Mutating a nanobody against a bacterial SDR family oxidoreductase

Target, the SDR family oxidoreductase: MDLQLSDQVVLITGGSSGIGLAAARMFAAEGAHVAIAARDGARLDAAGQSITAAGGGRSRVVALAGDLSEPEVPGRVVAEVTSALGPIDIVVNNVGLAYQARLEDLTDDKWDALWQLNVMSYIRTCRAAIPSMRARGKGTIINVSSTAGKRPSVGMPNYSVTKAAILSYSRLLADTYASDGIRSVAICPGPTTSEAWLAEGGLAQQVALSKGITREQALEATGKGRPLGRMATPDEIASMIVFAASPRAAYVTGAALSVDGGSVPVII

Starting nanobody, numbered sequentially along the chain: DVQLQESGGGLVQAGGSLRLSCAASGSISSFKAMGWWRQAPGKEREFVARINNRGDILLADSVKGRFTISIDSAENTLALQMNRLKPEDTAVYYCFATSNFDYWGQGTQVTVSS

The predicted pose of the binder on its target:
């Protein structure tokens, strides 16, 4: 199947690792021009080289450093991408942070900080990108949420609320801008073998500490708790991101697609 | 391969009117949207007007109430009616069409003298 993504301009936030990097590589392999934005400059450079290699000479790649929780950064990133690659056709909102916490221990500052990163980064990026999409009469927005947005994770209470907000926002975009030829689709991953889970200080280590088990036991239990009996790979999530962004999914808008190994036990 | 050709540009006095036309080599009903952009000397290309395949219109704030965009299906053309022209409307006007790909015309000069 030809995804018809050649020469499309794609911006991916949180594209230096995990799901975002996997999606960036796949877009480049389809001949799209790819911009990634994240905080860590060294990680961005390595990611940029990996994406360029995946494109095989067919893809232009730009890596932009910035903290997308800061109010001015998303607009600046969109402007820089537009200058470097041309008008943005596809936005993949994927930047975010997840951590374990008890609901009663979350301070206002923790709530506010996560809202800026997980929610306002999406809103500000879209606000900057949508005018050009409207003027051109086409665009696609992919919002990476989580299974926690559909059914709150008790262990990640503020995260769960931010991901629910993203589901509502994604639907609002679809209804507001359909007449401008803009699609908005949410992707709801389950637990994924990415840096968010696997890194030092990541979710696997946090769960292990809270339960008094090893990190390896936490990963195994997380995988076995899914109907498919394992965690997803980043490529498995990225495949659905890239497909939903493509012209092959032109009739899909306003949906919240579970890519979760059956983790959320509802039909919708 | 889609080709777009603009016509109707020229010199006009402030307060005057011009009608731009854009002919397409293929059927214009196959596009998701068509529109007009303009570029003044030393400035970046800016959006003017767009009409989609459902007839929904978007106009830049600077031209609302003065410009009208339309499709003539019988002639297979896009039109821009420009009324009450101002010197700041002076630019090269480009026809634009989009589907899976973006297509641009060569441009037509509009000059509005004071």
């Amino acid at each position: 199947m030809d995804l018809q993504l050649s020469d499309q301009v794609v911006l991916i936030t949180g594209g230096s690792s995990g799901i975002g990097l996997a999606a960036a590589r796949m877009f480049a392999a389809e001949g799209a021009h790819v911009a990634i934005a994240a905080r860590d400059g060294a990680r961005l450079d390595a990611a940029g080289q990996s994406i360029t290699a995946a494109g095989g000479g067919r893809s232009r790649v730009v890596a932009l450093a910035g903290d997308l929780s800061e109010p001015e950064v998303p607009g600046r990133v969109v402007a820089e991408v537009t200058s470097a690659l041309g008008p943005i056709d596809i936005v993949v909102n994927n930047v975010g942070l997840a951590y374990q916490a008890r609901l009663e221990d979350l301070t206002d500052d923790k709530w506010d900080a996560l809202w800026q990163l997980n929610v306002m980064s999406y809103i500000r990026t879209c606000r900057a990108a949508i005018p050009s999409m409207r003027a051109r009469g086409k665009g696609t927005i992919i919002n990476v949420s989580s299974t926690a947005g559909k059914r709150p994770s008790v262990g990640m209470p503020n995260y769960s609320v931010t991901k629910a907000a993203i589901l509502s926002y994604s639907r609002l975009l679809a209804d507001t801008y359909a007449s401008d030829g803009i699609r908005s689709v949410a992707i709801c991953p389950g637990p994924t073998t990415s840096e968010a889970w696997l890194a030092e200080g990541g979710l696997a280590q946090q769960v292990a500490l809270s339960k008094g088990i090893t990190r390896e036991q936490a990963l195994e239990a997380t995988g076995k708790g899914r109907p498919l009996g394992r965690m997803a790979t980043p490529d498995e999530i990225a495949s659905m991101i890239v497909f939903a962004a493509s012209p092959r999914a032109a009739y899909v808008t306003g949906a919240a697609l579970s890519v979760d190994g059956g983790s959320v036990p509802v039909i919708i | 391969d889609v080709q777009l050709q603009e016509s109707g540009g020229g010199l006009v006095q402030a307060g005057g009117s011009l009608r731009l036309s854009c002919a397409a080599s293929g059927s214009i009903s196959s596009f998701k949207a068509m529109g007009w952009w303009r570029q003044a000397p030393g400035k970046e290309r800016e959006f003017v007007a767009r009409i989609n395949n459902r007839g929904d219109i978007l106009l830049a704030d600077s031209v609302k109430g003065r410009f009208t965009i339309s499709i003539d299906s019988a002639e297979n053309t896009l039109a821009l009616q420009m009324n009450r022209l101002k010197p700041e409307d002076t630019a090269v006007y480009y026809c634009f069409a989009t589907s899976n790909f973006d297509y641009w015309g060569q441009g037509t000069q509009v000059t509005v003298s004071s």

Every structure and every effect on binding described here comes from computer prediction, and none has been measured.

1. What does R50->Y do in the nanobody's CDR2? Prediction: the mutation is deleterious. In the starting design, R50 forms a salt bridge with target D180 and a hydrogen bond to the backbone of target R134. The tyrosine variant cannot be placed on the target with confidence, so its contacts are unknown. Tyrosine can donate a hydrogen bond, but it has no positive charge to pair with D180, which may explain the result.

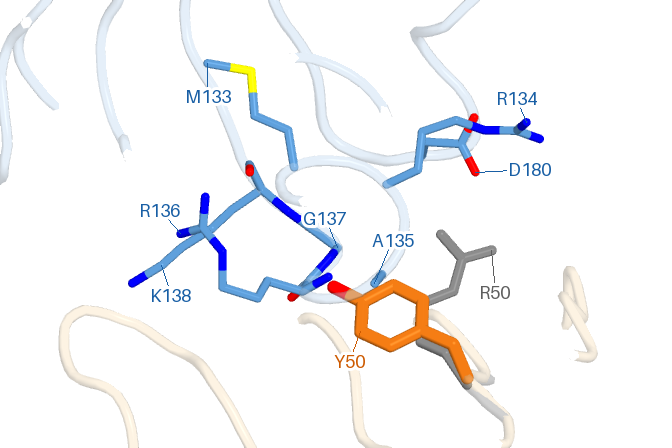
R50->Y laid onto the earlier pose near target R134 and D180, with the old side chain gray, the new one orange and target residues blue. Dashes in these pictures mark polar contacts in a single prediction; some don't hold up in repeat predictions, and the text doesn't count them.

2. How does R50->I + F96->N, spanning CDR2 and CDR3, compare with the running best? Prediction: the pair is deleterious, and no reliable binding mode emerges. Isoleucine cannot reproduce the polar bonds of nanobody R50, and asparagine offers less surface than the F96 ring, which lies against target R136. Either loss could be responsible.

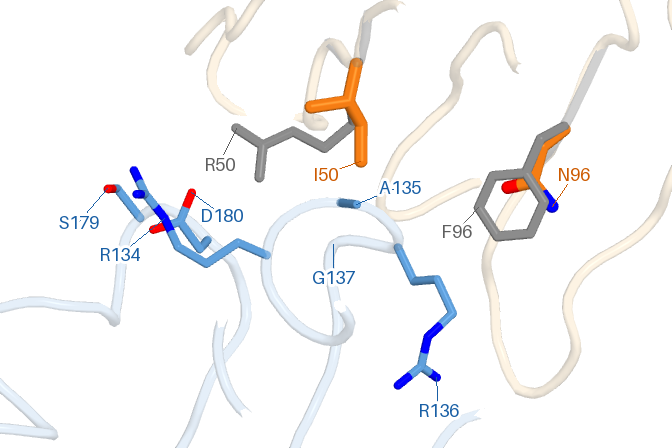
R50->I + F96->N overlaid on the earlier pose, with target R134, R136 and D180.

3. What follows from L58->I + D102->S, in CDR2 and CDR3? Prediction: the effect is deleterious. Nanobody L58 rests against target R134, and D102 forms a salt bridge with target K138. The variant's position on the target is uncertain. Isoleucine keeps the hydrophobic character while moving the branch point, whereas serine removes a charge. The lost charge is the more obvious suspect, but this pair does not separate the two.

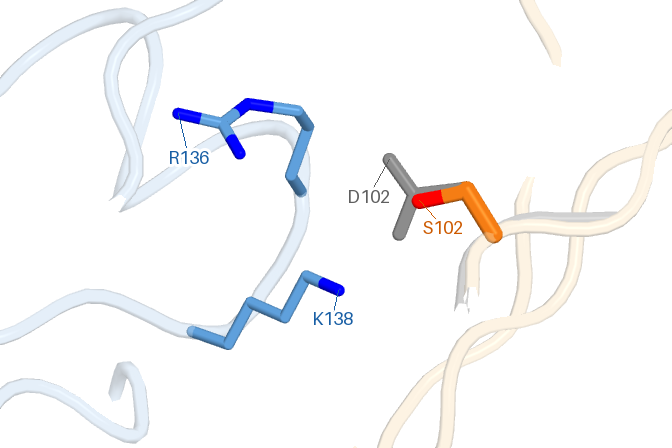
D102->S superimposed on the earlier pose beside target R136 and K138.

4. How does R50->I + T98->Q fare, again in CDR2 and CDR3? Prediction: this combination is deleterious and yields no dependable model of the complex. Nanobody T98 both hydrogen-bonds to target K138 and packs against it. Glutamine is also polar but longer, and might not fit the same space. Since the arginine that pairs with target D180 is also gone, the glutamine cannot be judged alone.

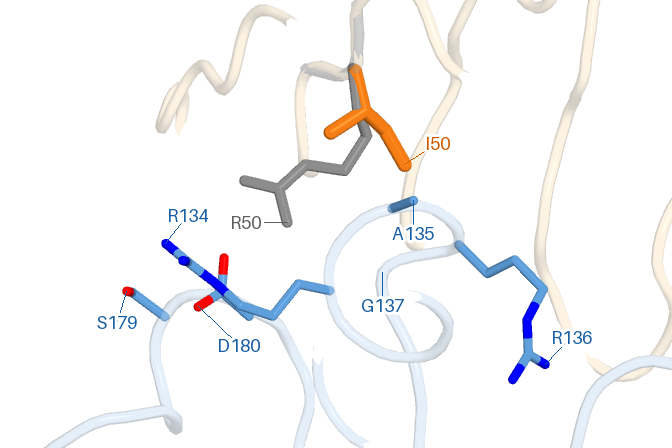
R50->I set onto the earlier pose near target R134, S179 and D180.

5. What is the effect of T98->Y + F101->W, both in CDR3? Prediction: deleterious. In the running best, nanobody T98 sits against target K138, while F101 only grazes target S6 and K138. Both replacements add bulk, so crowding near K138 is plausible. The variant docks too uncertainly to confirm this or to show which mutation matters.

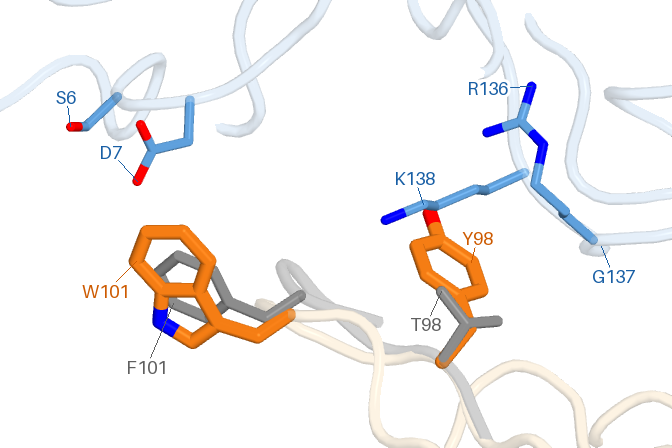
T98->Y + F101->W overlaid on the earlier pose, with target S6, D7 and K138.

6. What happens with S99->A in CDR3? Prediction: the mutation is neutral and is not carried forward. Nanobody S99 makes only a glancing contact with target K138, and alanine makes no consistent contact. The serine hydroxyl appears to contribute little in this design.

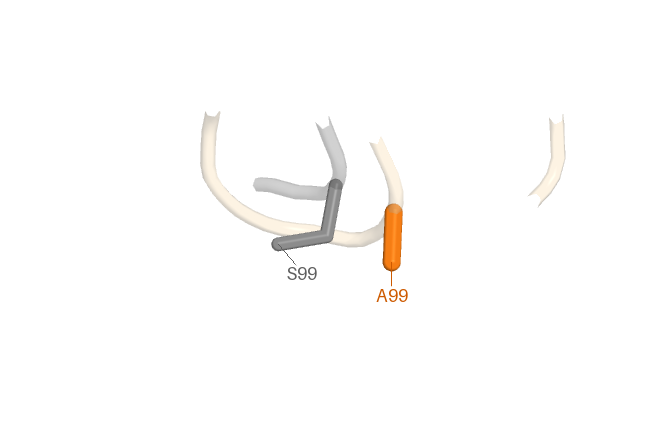
S99->A, with no target residue near enough to be drawn.

7. What does D102->A do in CDR3? Prediction: the change is deleterious, leaving no trustworthy placement on the target. Alanine removes the carboxylate that pairs with target K138. This single mutation isolates nanobody position 102 and, in agreement with the serine-containing variant, suggests that the salt bridge helps hold the complex together.

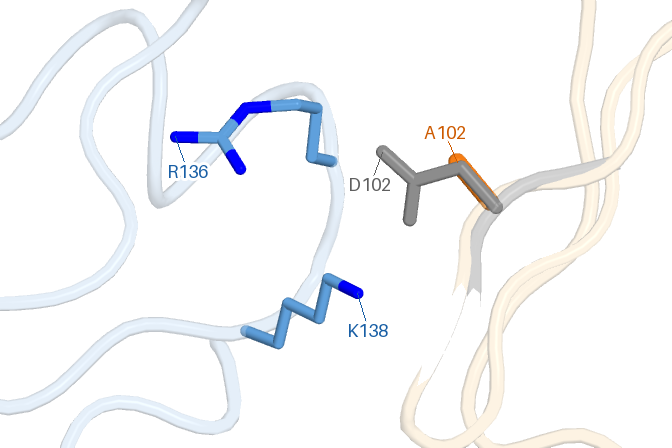
D102->A laid onto the earlier pose beside target R136 and K138.

8. How does F96->D, at the base of CDR3, compare? Prediction: it is deleterious. Nanobody F96 packs against target R136, and the aspartate variant finds no convincing binding mode. An acid near an arginine can look attractive, but arginine also has a hydrocarbon stem and a flat head that suit an aromatic neighbor. Both aspartate and the earlier asparagine probably offer too little packing surface.

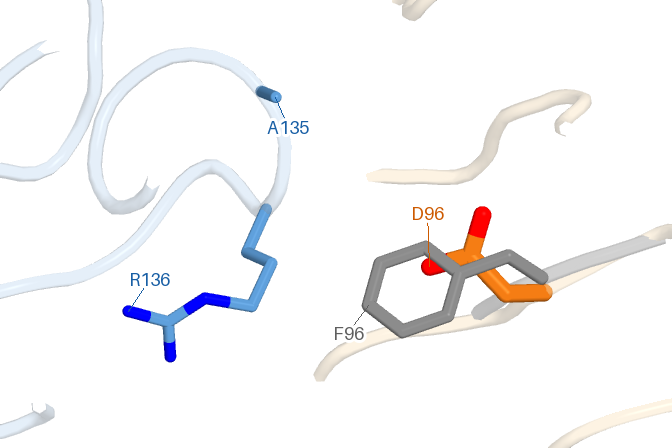
F96->D superimposed on the earlier pose, with target A135 and R136.

9. What comes of R50->E in CDR2? Prediction: the effect is deleterious, and the complex cannot be modelled confidently. In the original arrangement, glutamate would face target D180 with a like charge and could not donate a hydrogen bond to the backbone of target R134. Tyrosine, isoleucine and glutamate all lack arginine's long, positive side chain, the likely requirement here. The starting design remains the running best.

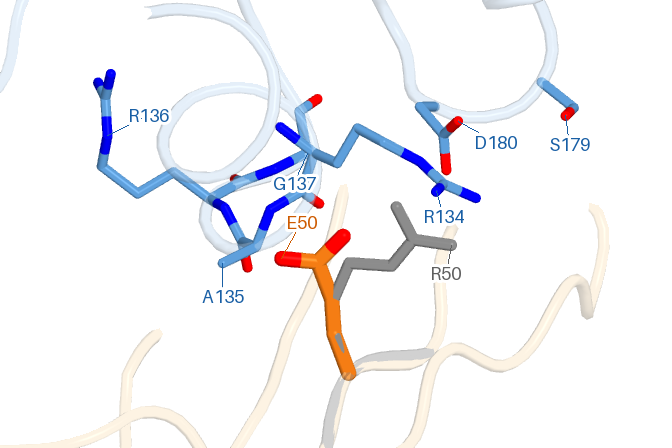
R50->E overlaid on the earlier pose near target R134 and D180.

10. What does F101->H do in CDR3? Prediction: the mutation is beneficial, and this variant becomes the running best. Where phenylalanine only brushes target S6 and K138, histidine packs against target D7. Nanobody R50 also gains contact with target G137. A smaller, polar ring plausibly suits this acidic spot better than phenylalanine or the tryptophan tried in a pair, although no hydrogen bond or salt bridge to D7 is seen.

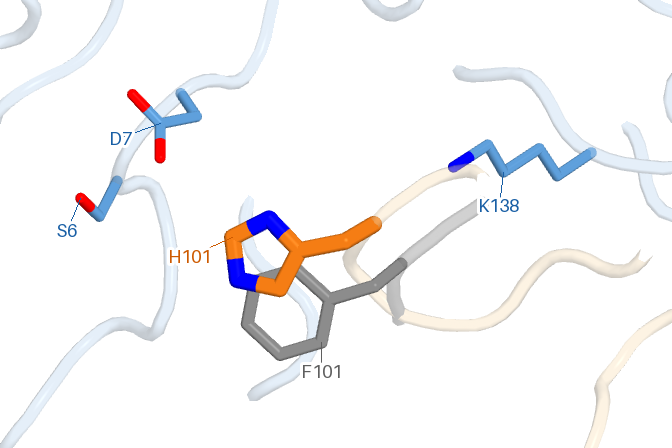
F101->H with target S6, D7 and K138.

11. How does N100->R fare in CDR3? Prediction: beneficial, so it joins H101 in the running best. Nanobody N100 hydrogen-bonds through its backbone to target Q8. R100 keeps that bond and adds a backbone bond to target K138. Because these bonds use the nanobody's main chain, the arginine may act indirectly, by settling the loop against the target.

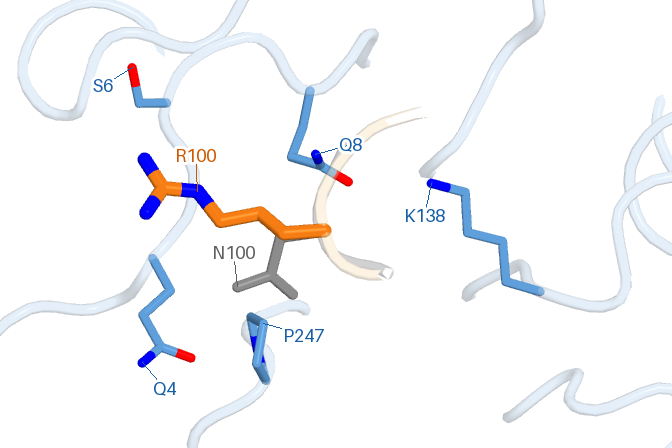
N100->R with target Q4, S6, Q8 and K138.

12. What is the effect of N52->T + T98->S, in CDR2 and CDR3? Prediction: the pair is beneficial, and both mutations enter the running best. Nanobody N52 hydrogen-bonds to the backbone of target S179, a residue that T52 merely skims. S98 gives up threonine's hydrogen bond to target K138 but still packs there, and it now also packs against target R136 and hydrogen-bonds to its backbone. Losing a methyl group may let the hydroxyl sit closer, which would fit the results with larger glutamine and tyrosine. Neither mutation is tested alone, so the credit stays shared.

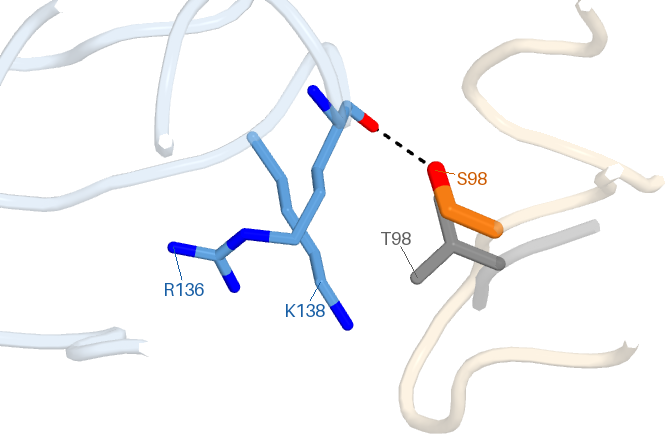
T98->S with target R136 and K138.

13. What follows from K32->G + D56->G, in CDR1 and CDR2? Prediction: the variant is deleterious. Nanobody K32 lightly touches target G137 and K138, while G32 makes no lasting contact. D56 packs against target S179, which G56 scarcely reaches. Elsewhere, nanobody R50 picks up packing with G137, but R100 loses its backbone bond to K138. Glycine removes surface and makes loops more flexible, and either effect, at either position, could contribute.

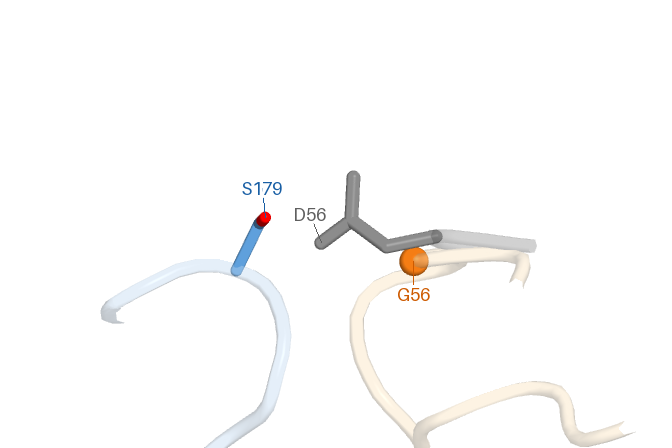
D56->G beside target S179.

14. How does A33->L + R100->L, in CDR1 and CDR3, compare? Prediction: the pair is strongly deleterious. In the running best, nanobody R100 packs against target Q4 and hydrogen-bonds to the backbone of target S6, while its own backbone bonds to target Q8 and K138. L100 holds none of these contacts. A33 grazes target R136 and G137, and L33 extends this to target R134 and A135 without packing firmly. The nanobody shifts, losing the D56 contact with target S179 and the hydrogen bonds from S98 to target R136 and from S99 to target K138. Leucine may be too nonpolar at 100, too bulky at 33, or both.

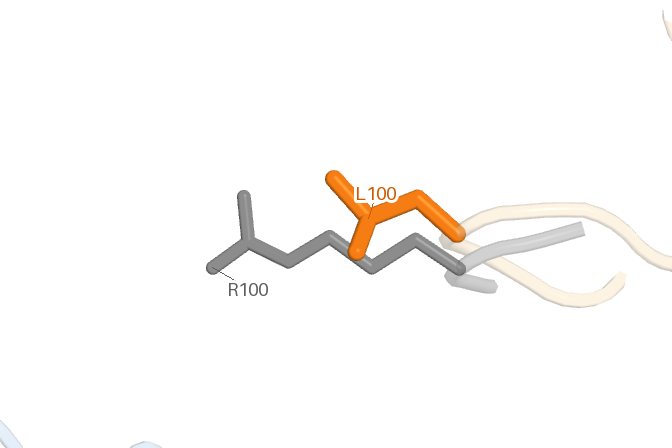
R100->L with the old binder laid onto the new pose and no target residue near enough to be drawn.

The best design overall is variant 12, carrying N52->T + T98->S + N100->R + F101->H. It is predicted to bind far better than the starting design, although its modelled interface is only moderately confident.

Final nanobody: DVQLQESGGGLVQAGGSLRLSCAASGSISSFKAMGWWRQAPGKEREFVARITNRGDILLADSVKGRFTISIDSAENTLALQMNRLKPEDTAVYYCFASSRHDYWGQGTQVTVSS

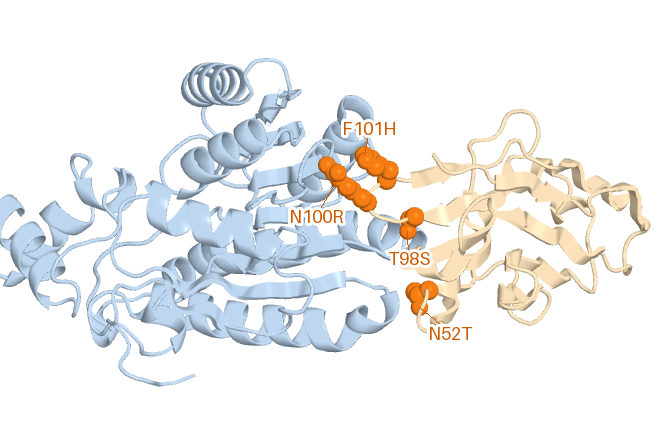
The whole final complex, with the target pale blue, the nanobody pale orange and the side chains that differ from the start as orange spheres.

The predictions favor a binder that covers the target's helix end and adjoining loop from R134 to K138, with further contacts at S179, D180 and the loop from Q4 to Q8. Single mutations support keeping three nanobody side chains: arginine at 50 for target D180 and the R134 backbone, an aromatic ring at 96 for target R136, and an acid at 102 for target K138. They also favor histidine at 101, beside target D7, and arginine at 100, whose long polar side chain reaches target Q4 and S6.

A small hydroxyl side chain at nanobody position 98 and the retention of D56 look suitable, though this evidence comes only from paired mutations. Nanobody W37 and F47 pack against target A135, and L58 against target R134, but none is tested alone. The predictions argue against removing the charge at 50 or 102, reversing it at 50, or placing a small polar residue at 96. More tentatively, they disfavor bulk at 98, glycines at both 32 and 56, and leucines at both 33 and 100.